Scientist: The target is a DUF538 domain-containing protein from Mesangiospermae: MSSSEVIESERQNAEIYHGDEVCKQKCLEWLDEICLPKGVLPVPIFEIVEFGRNRSTGYVWIKLKNKIKEHKFKPINRAVSYDSEITCYSEERRLKKVTGIKSKEMFIWITVSDIYIEDPSSGKIFFAIPSGMRGDFPVSAFEPEDVKSNIDDKKNSRNSANNSKLTN

The starting minibinder is: SFKDEVAPVLQKLFDNPDEKEQYRLWRQLERMMRKNPDKEILRALIAILKFFAENKIAREMIKAFEEILN

All structures and outcomes here are computed predictions, untested by experiment.

Do binder mutations Q to F at position 11, A to F at 44, I to L at 48 and F to Q at 52 make binding less effective?

Colleague: Yes, far less, by prediction. Binder F52 packs against target I129, M133 and R134, while polar Q52 keeps only M133. Binder E54 also loses its salt bridge to target R134. No single mutation can be blamed.

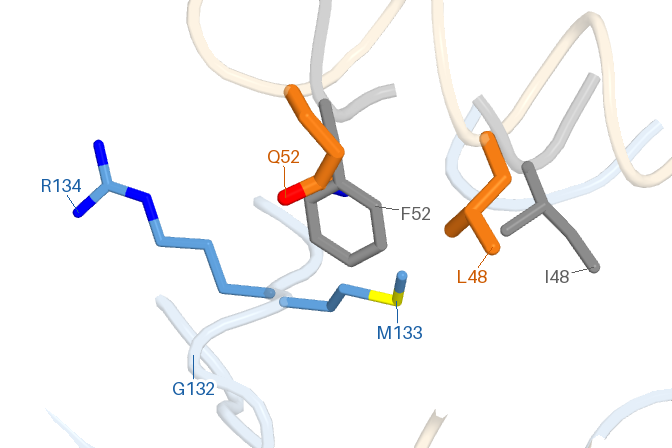
F to Q at 52 and I to L at 48, old side chains gray and new orange, near target G132, M133 and R134 in blue. In every panel, a dashed line is a polar contact in that particular model; the text counts only contacts that most of the models share.

Scientist: Is binding better or worse with L to E at position 13, D to L at 15, F to Y at 51 and F to H at 52?

Colleague: Predicted far worse, with no reliable placement. Making both contacting phenylalanines more polar may weaken hydrophobic packing.

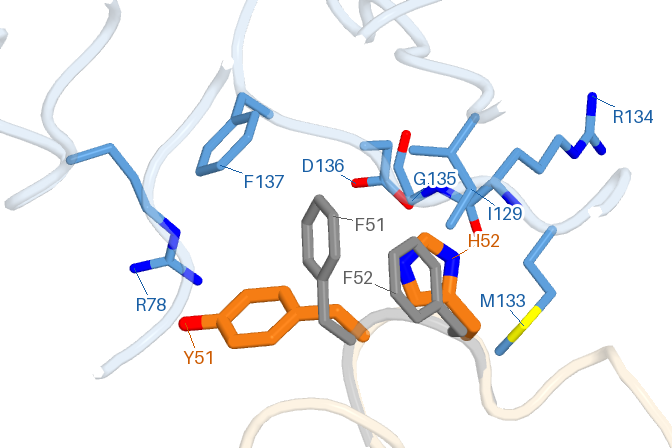
F to Y at 51 and F to H at 52, overlaid near target I129, M133 and F137.

Scientist: Is R to K at position 34 likely to make the binder stickier?

Colleague: Yes, it is predicted stickier and becomes the incumbent. Neither side chain, on helix 2, steadily touches the target, so contacts don't explain it.

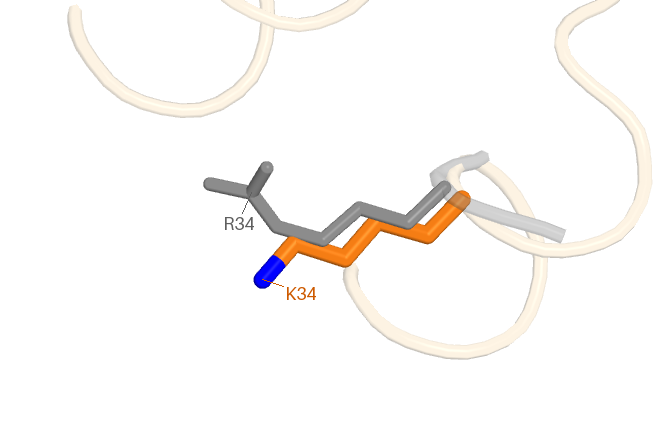
R to K at 34, with no target residue nearby.

Scientist: Does F to W at position 51 make binding less effective?

Colleague: Yes, by prediction. In helix 3, tryptophan keeps target G135 and F137 and adds R78 and E105, but binder N55 loses target M133. The larger ring may disturb neighbouring packing.

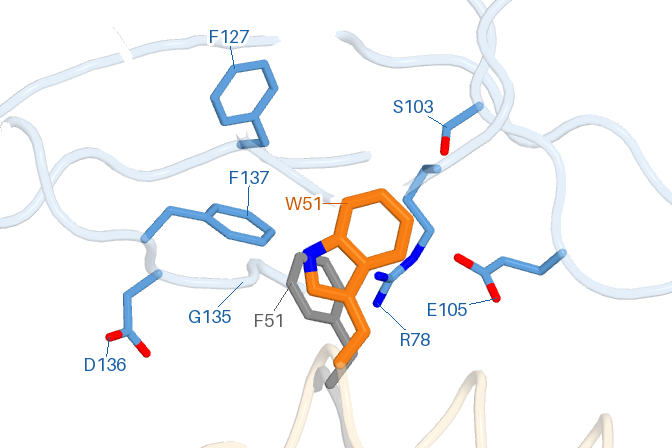
F to W at 51, near target R78, E105, G135 and F137.

Scientist: Better or worse with F to Y at position 14?

Colleague: Predicted far worse. This helix 1 ring keeps target I108, I110 and I129 but loses M133, and binder Q11 and N55 lose contacts too. The added hydroxyl probably suits this greasy patch poorly.

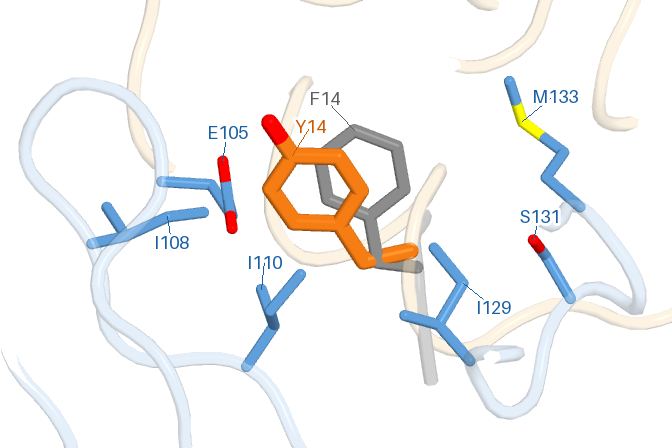
F to Y at 14, near target I108, I110, I129 and M133.

Scientist: Is it stickier with Q to F at position 11, N to S at 16 and Q to Y at 22?

Colleague: No, predicted far less sticky, without a dependable pose. The replaced glutamines hydrogen-bond to the target backbone at W109 and S131, which aromatic rings may not reproduce.

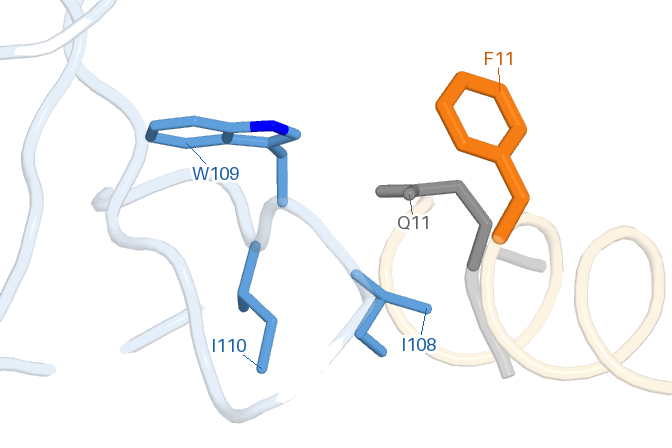
Q to F at 11, overlaid near target I108, W109 and I110.

Scientist: Do L to M at position 10, Q to L at 22, I to N at 48 and F to Y at 51 weaken binding?

Colleague: Yes, greatly in the prediction, and the pose is uncertain. Among other changes, leucine cannot make binder Q22's side-chain hydrogen bond to target S131.

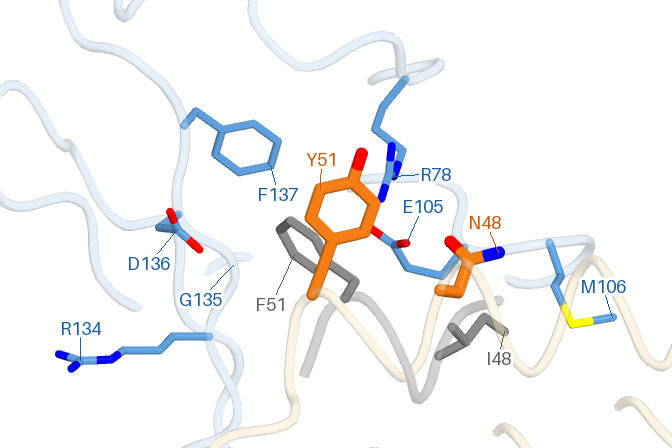
F to Y at 51 and I to N at 48, near target E105, M106 and F137.

Scientist: Better or worse with V to I at position 6, L to Y at 10, F to L at 14 and D to V at 15?

Colleague: Predicted far worse. Binder Y10 gains a hydrogen bond to target E105's backbone, but binder L14 loses target I108 and M133, perhaps underfilling the phenylalanine's space.

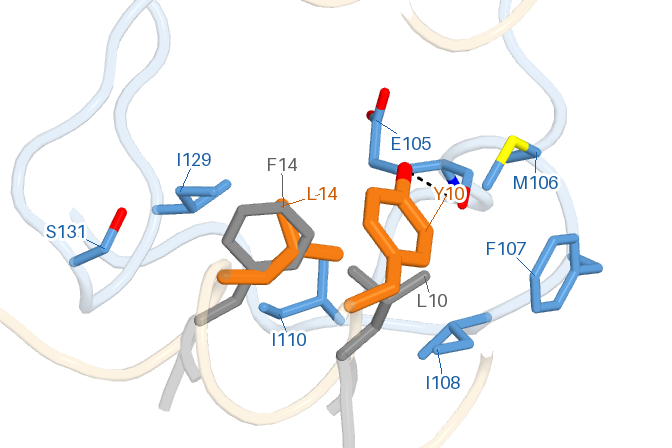
F to L at 14 and L to Y at 10, near target E105, I108 and I129.

Scientist: Any stickier with D to F at position 15, I to K at 48 and F to Y at 52?

Colleague: No, predicted far less sticky. Binder K48 forms a salt bridge with target E105 but nears the target's like-charged R78. Binder Y52 loses target I129, and binder E54's salt bridge goes.

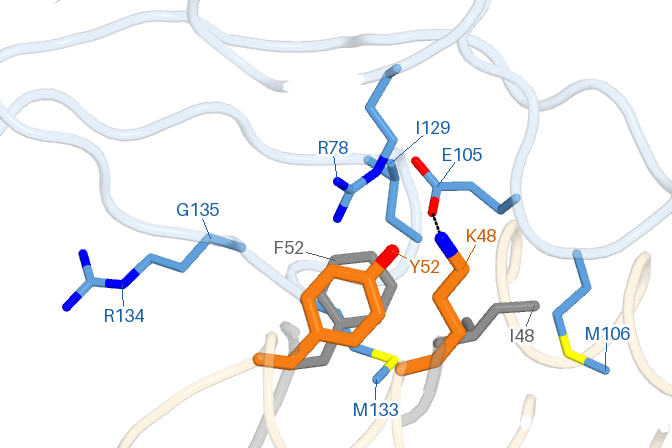
F to Y at 52 and I to K at 48, near target R78, E105 and R134.

Scientist: Does N to E at position 55 make binding less effective?

Colleague: Yes, by prediction. The loop asparagine rests against target M133, whereas charged glutamate finds no steady partner, perhaps preferring water. Binder Q11 and W26 also lose contacts.

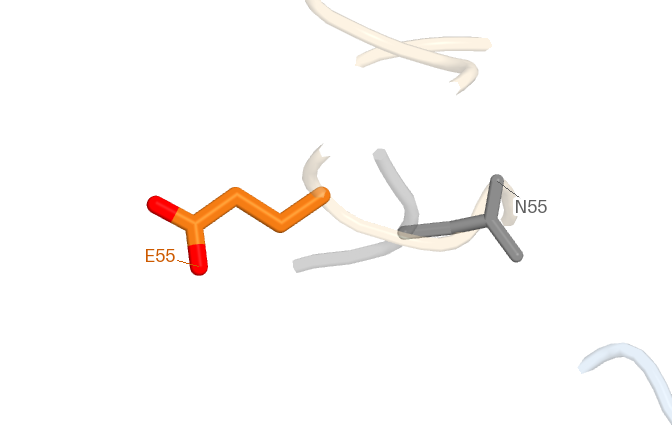
N to E at 55, with no target residue nearby.

Scientist: Better or worse with K to E at position 3, N to T at 16 and A to P at 53?

Colleague: Predicted better, so this design is the incumbent. Binder T16 and P53 only graze the target, and positions 3, 6 and 10 lose target F107, so contacts don't explain the gain. Proline might stiffen the loop beside binder F52.

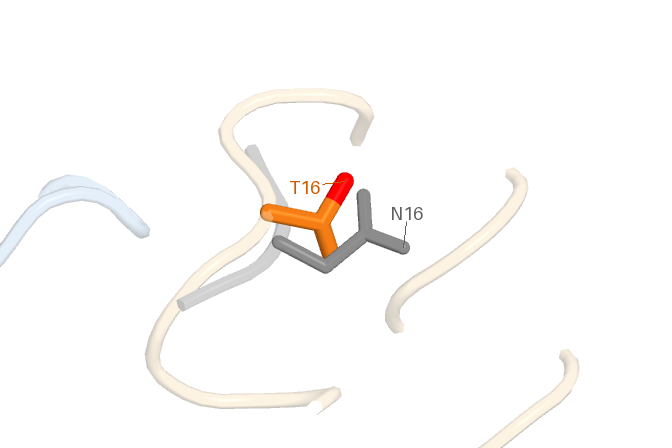
N to T at 16, with no target residue close enough to draw.

Scientist: Is it stickier with D to I at position 15, F to W at 52, E to Y at 54 and N to D at 55?

Colleague: No, predicted far less sticky. The binder shifts, its W52 loses target I110, I129 and R134, and its Y54 and D55 make no steady contact, forfeiting the salt bridge.

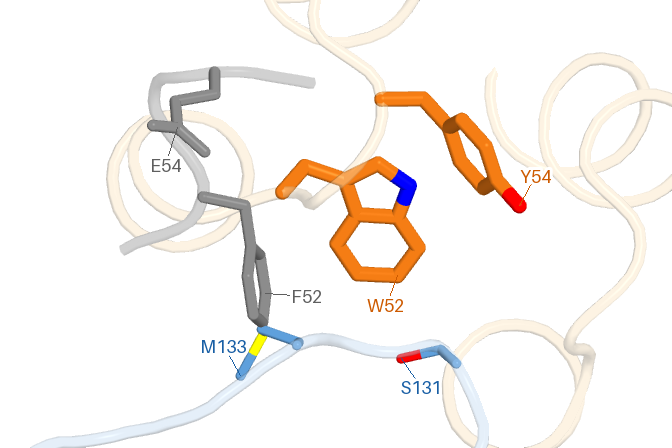
F to W at 52 and E to Y at 54, near target S131 and M133.

Scientist: Does F to R at position 52 alone weaken binding?

Colleague: Yes, greatly in the prediction. Arginine merely brushes target G132, M133 and R134, the binder moves, and its E54 salt bridge breaks. A positive charge probably suits neither the hydrophobic patch nor target R134.

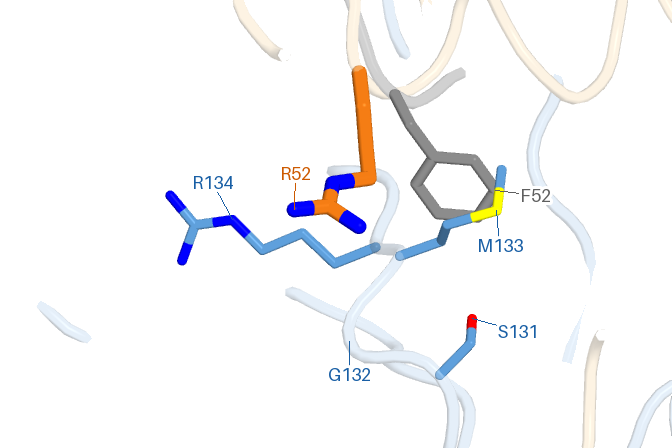
F to R at 52, near target G132, M133 and R134.

Scientist: Better or worse with L to Y at position 10, F to L at 14, A to W at 47 and F to R at 51?

Colleague: Predicted far worse, with no trustworthy pose. Removing the rings that cover target I129 and F137 plausibly contributes.

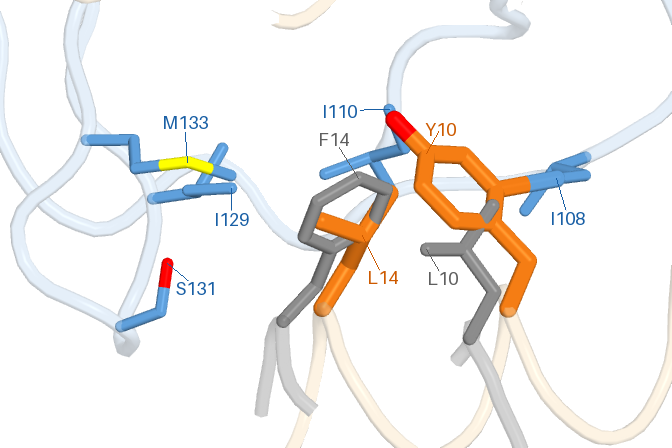
F to L at 14 and L to Y at 10, near target I108, I110 and I129.

Scientist: Any stickier with P to E at position 8, Q to N at 11, E to K at 30 and A to E at 47?

Colleague: Yes, predicted stickier, making it the incumbent. Binder E47 and A44 gain target M106, and binder V6 and L45 gain target F107, although the shorter N11 loses the hydrogen bond to target W109. Removing proline may steady helix 1, but no mutation is isolated.

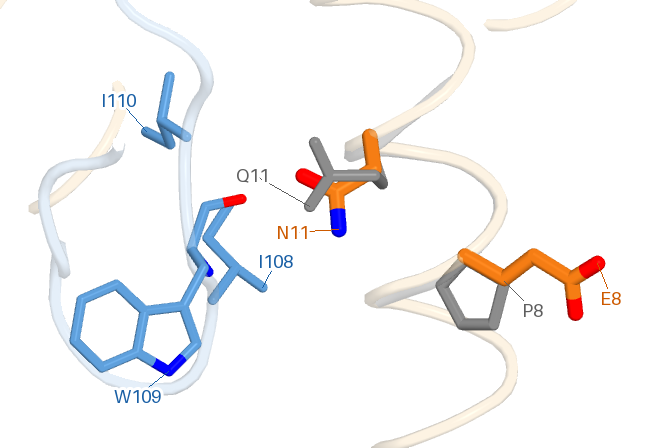
Q to N at 11 and P to E at 8, near target I108, W109 and I110.

Scientist: Does P to S at position 17 make binding less effective?

Colleague: No, predicted about equally effective, so the incumbent stays. Either loop residue only skims target P130 and S131.

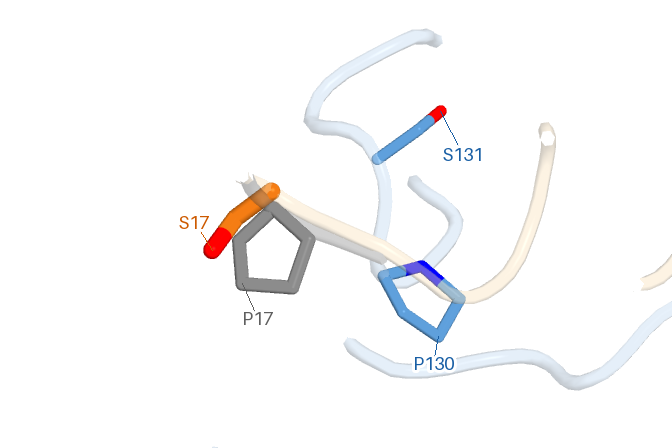
P to S at 17, near target P130 and S131.

Scientist: Better or worse with L to K at position 10, F to Y at 14 and F to L at 51?

Colleague: Predicted far worse, with placement unresolved. A charge and a hydroxyl replace purely hydrophobic packing against target I108, which may be costly.

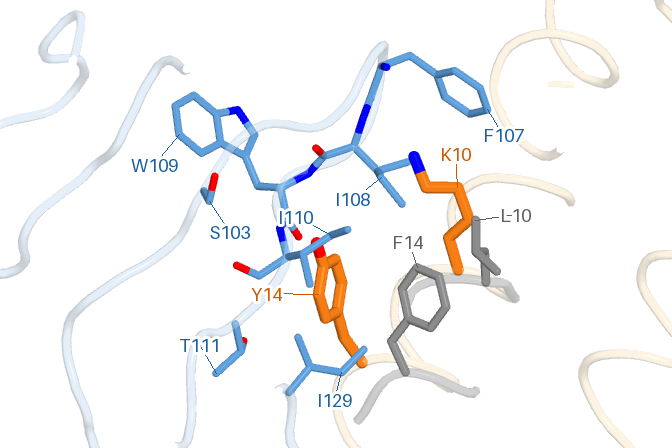
F to Y at 14 and L to K at 10, overlaid near target I108, I110 and I129.

Scientist: Is it stickier with E to L at position 3, F to Y at 14, F to G at 52 and N to S at 55?

Colleague: No, predicted far less sticky, and no convincing complex emerges. Glycine leaves no side chain to cover target I129 and M133, one possible cause.

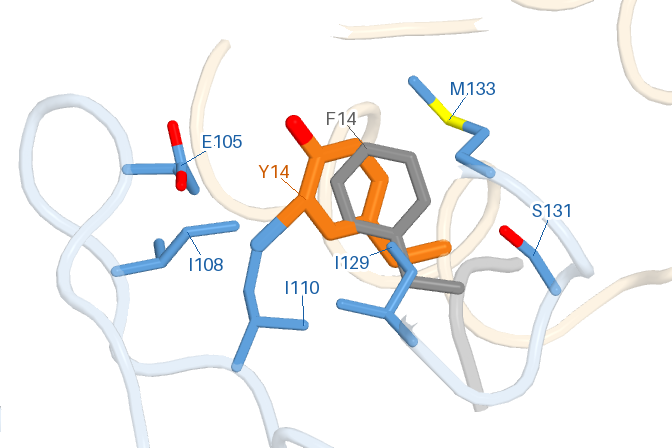
F to Y at 14, near target I108, I129 and M133.

Scientist: Do N to Y at position 11, F to Y at 14, D to R at 15 and L to P at 45 weaken binding?

Colleague: Yes, greatly in the prediction. Binder Y14 keeps its contacts here, but binder positions 6, 45 and 48 lose target F107. Proline may distort helix 3.

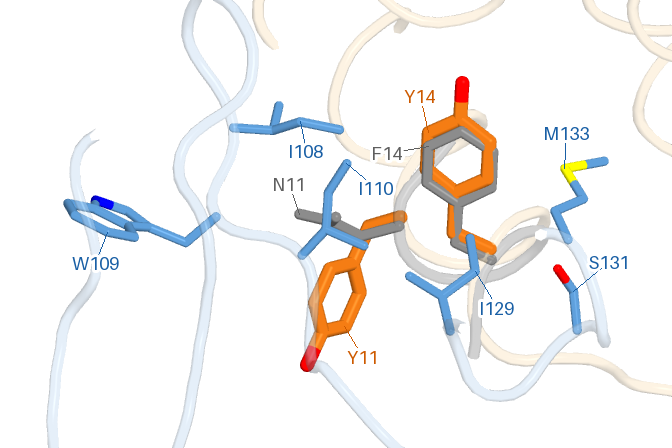
F to Y at 14 and N to Y at 11, near target W109, I110 and M133.

Scientist: Which design is best overall?

Colleague: The incumbent, carrying E3, E8, N11, T16, K30, K34, E47 and P53, has a confidently modelled interface and is predicted to bind far better than the start: SFEDEVAEVLNKLFDTPDEKEQYRLWRQLKRMMKKNPDKEILRALIEILKFFPENKIAREMIKAFEEILN

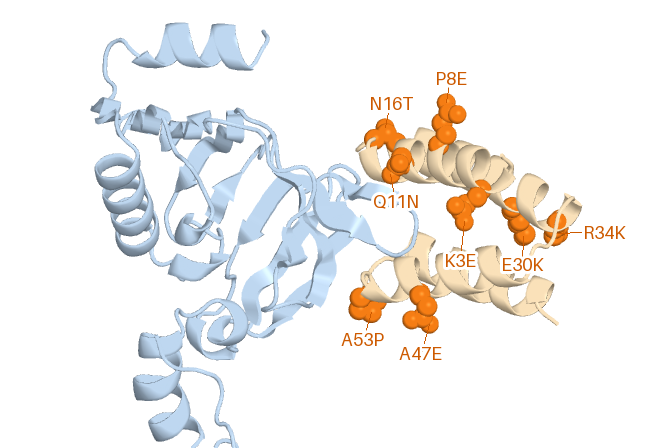
The final complex, target pale blue and binder pale orange, with mutated side chains as orange spheres.

Scientist: What does this target want from a binder?

Colleague: The predictions favor three binder phenylalanines: F14 against target I108, I110, I129 and M133; F51 against target G135 and F137; and F52 against target I129, M133 and R134. Aliphatic side chains at binder positions 6, 7, 10, 44, 45 and 48 cover target M106 to I108.

They also favor keeping the binder's polar Q22, bonded to target S131's backbone, its acidic E54, paired with target R134, and its neutral N55, against target M133. They argue against tyrosine at 14, tryptophan at 51, arginine at 52 and glutamate at 55, each unfavorable alone. Every predicted improvement leaves the three phenylalanines intact.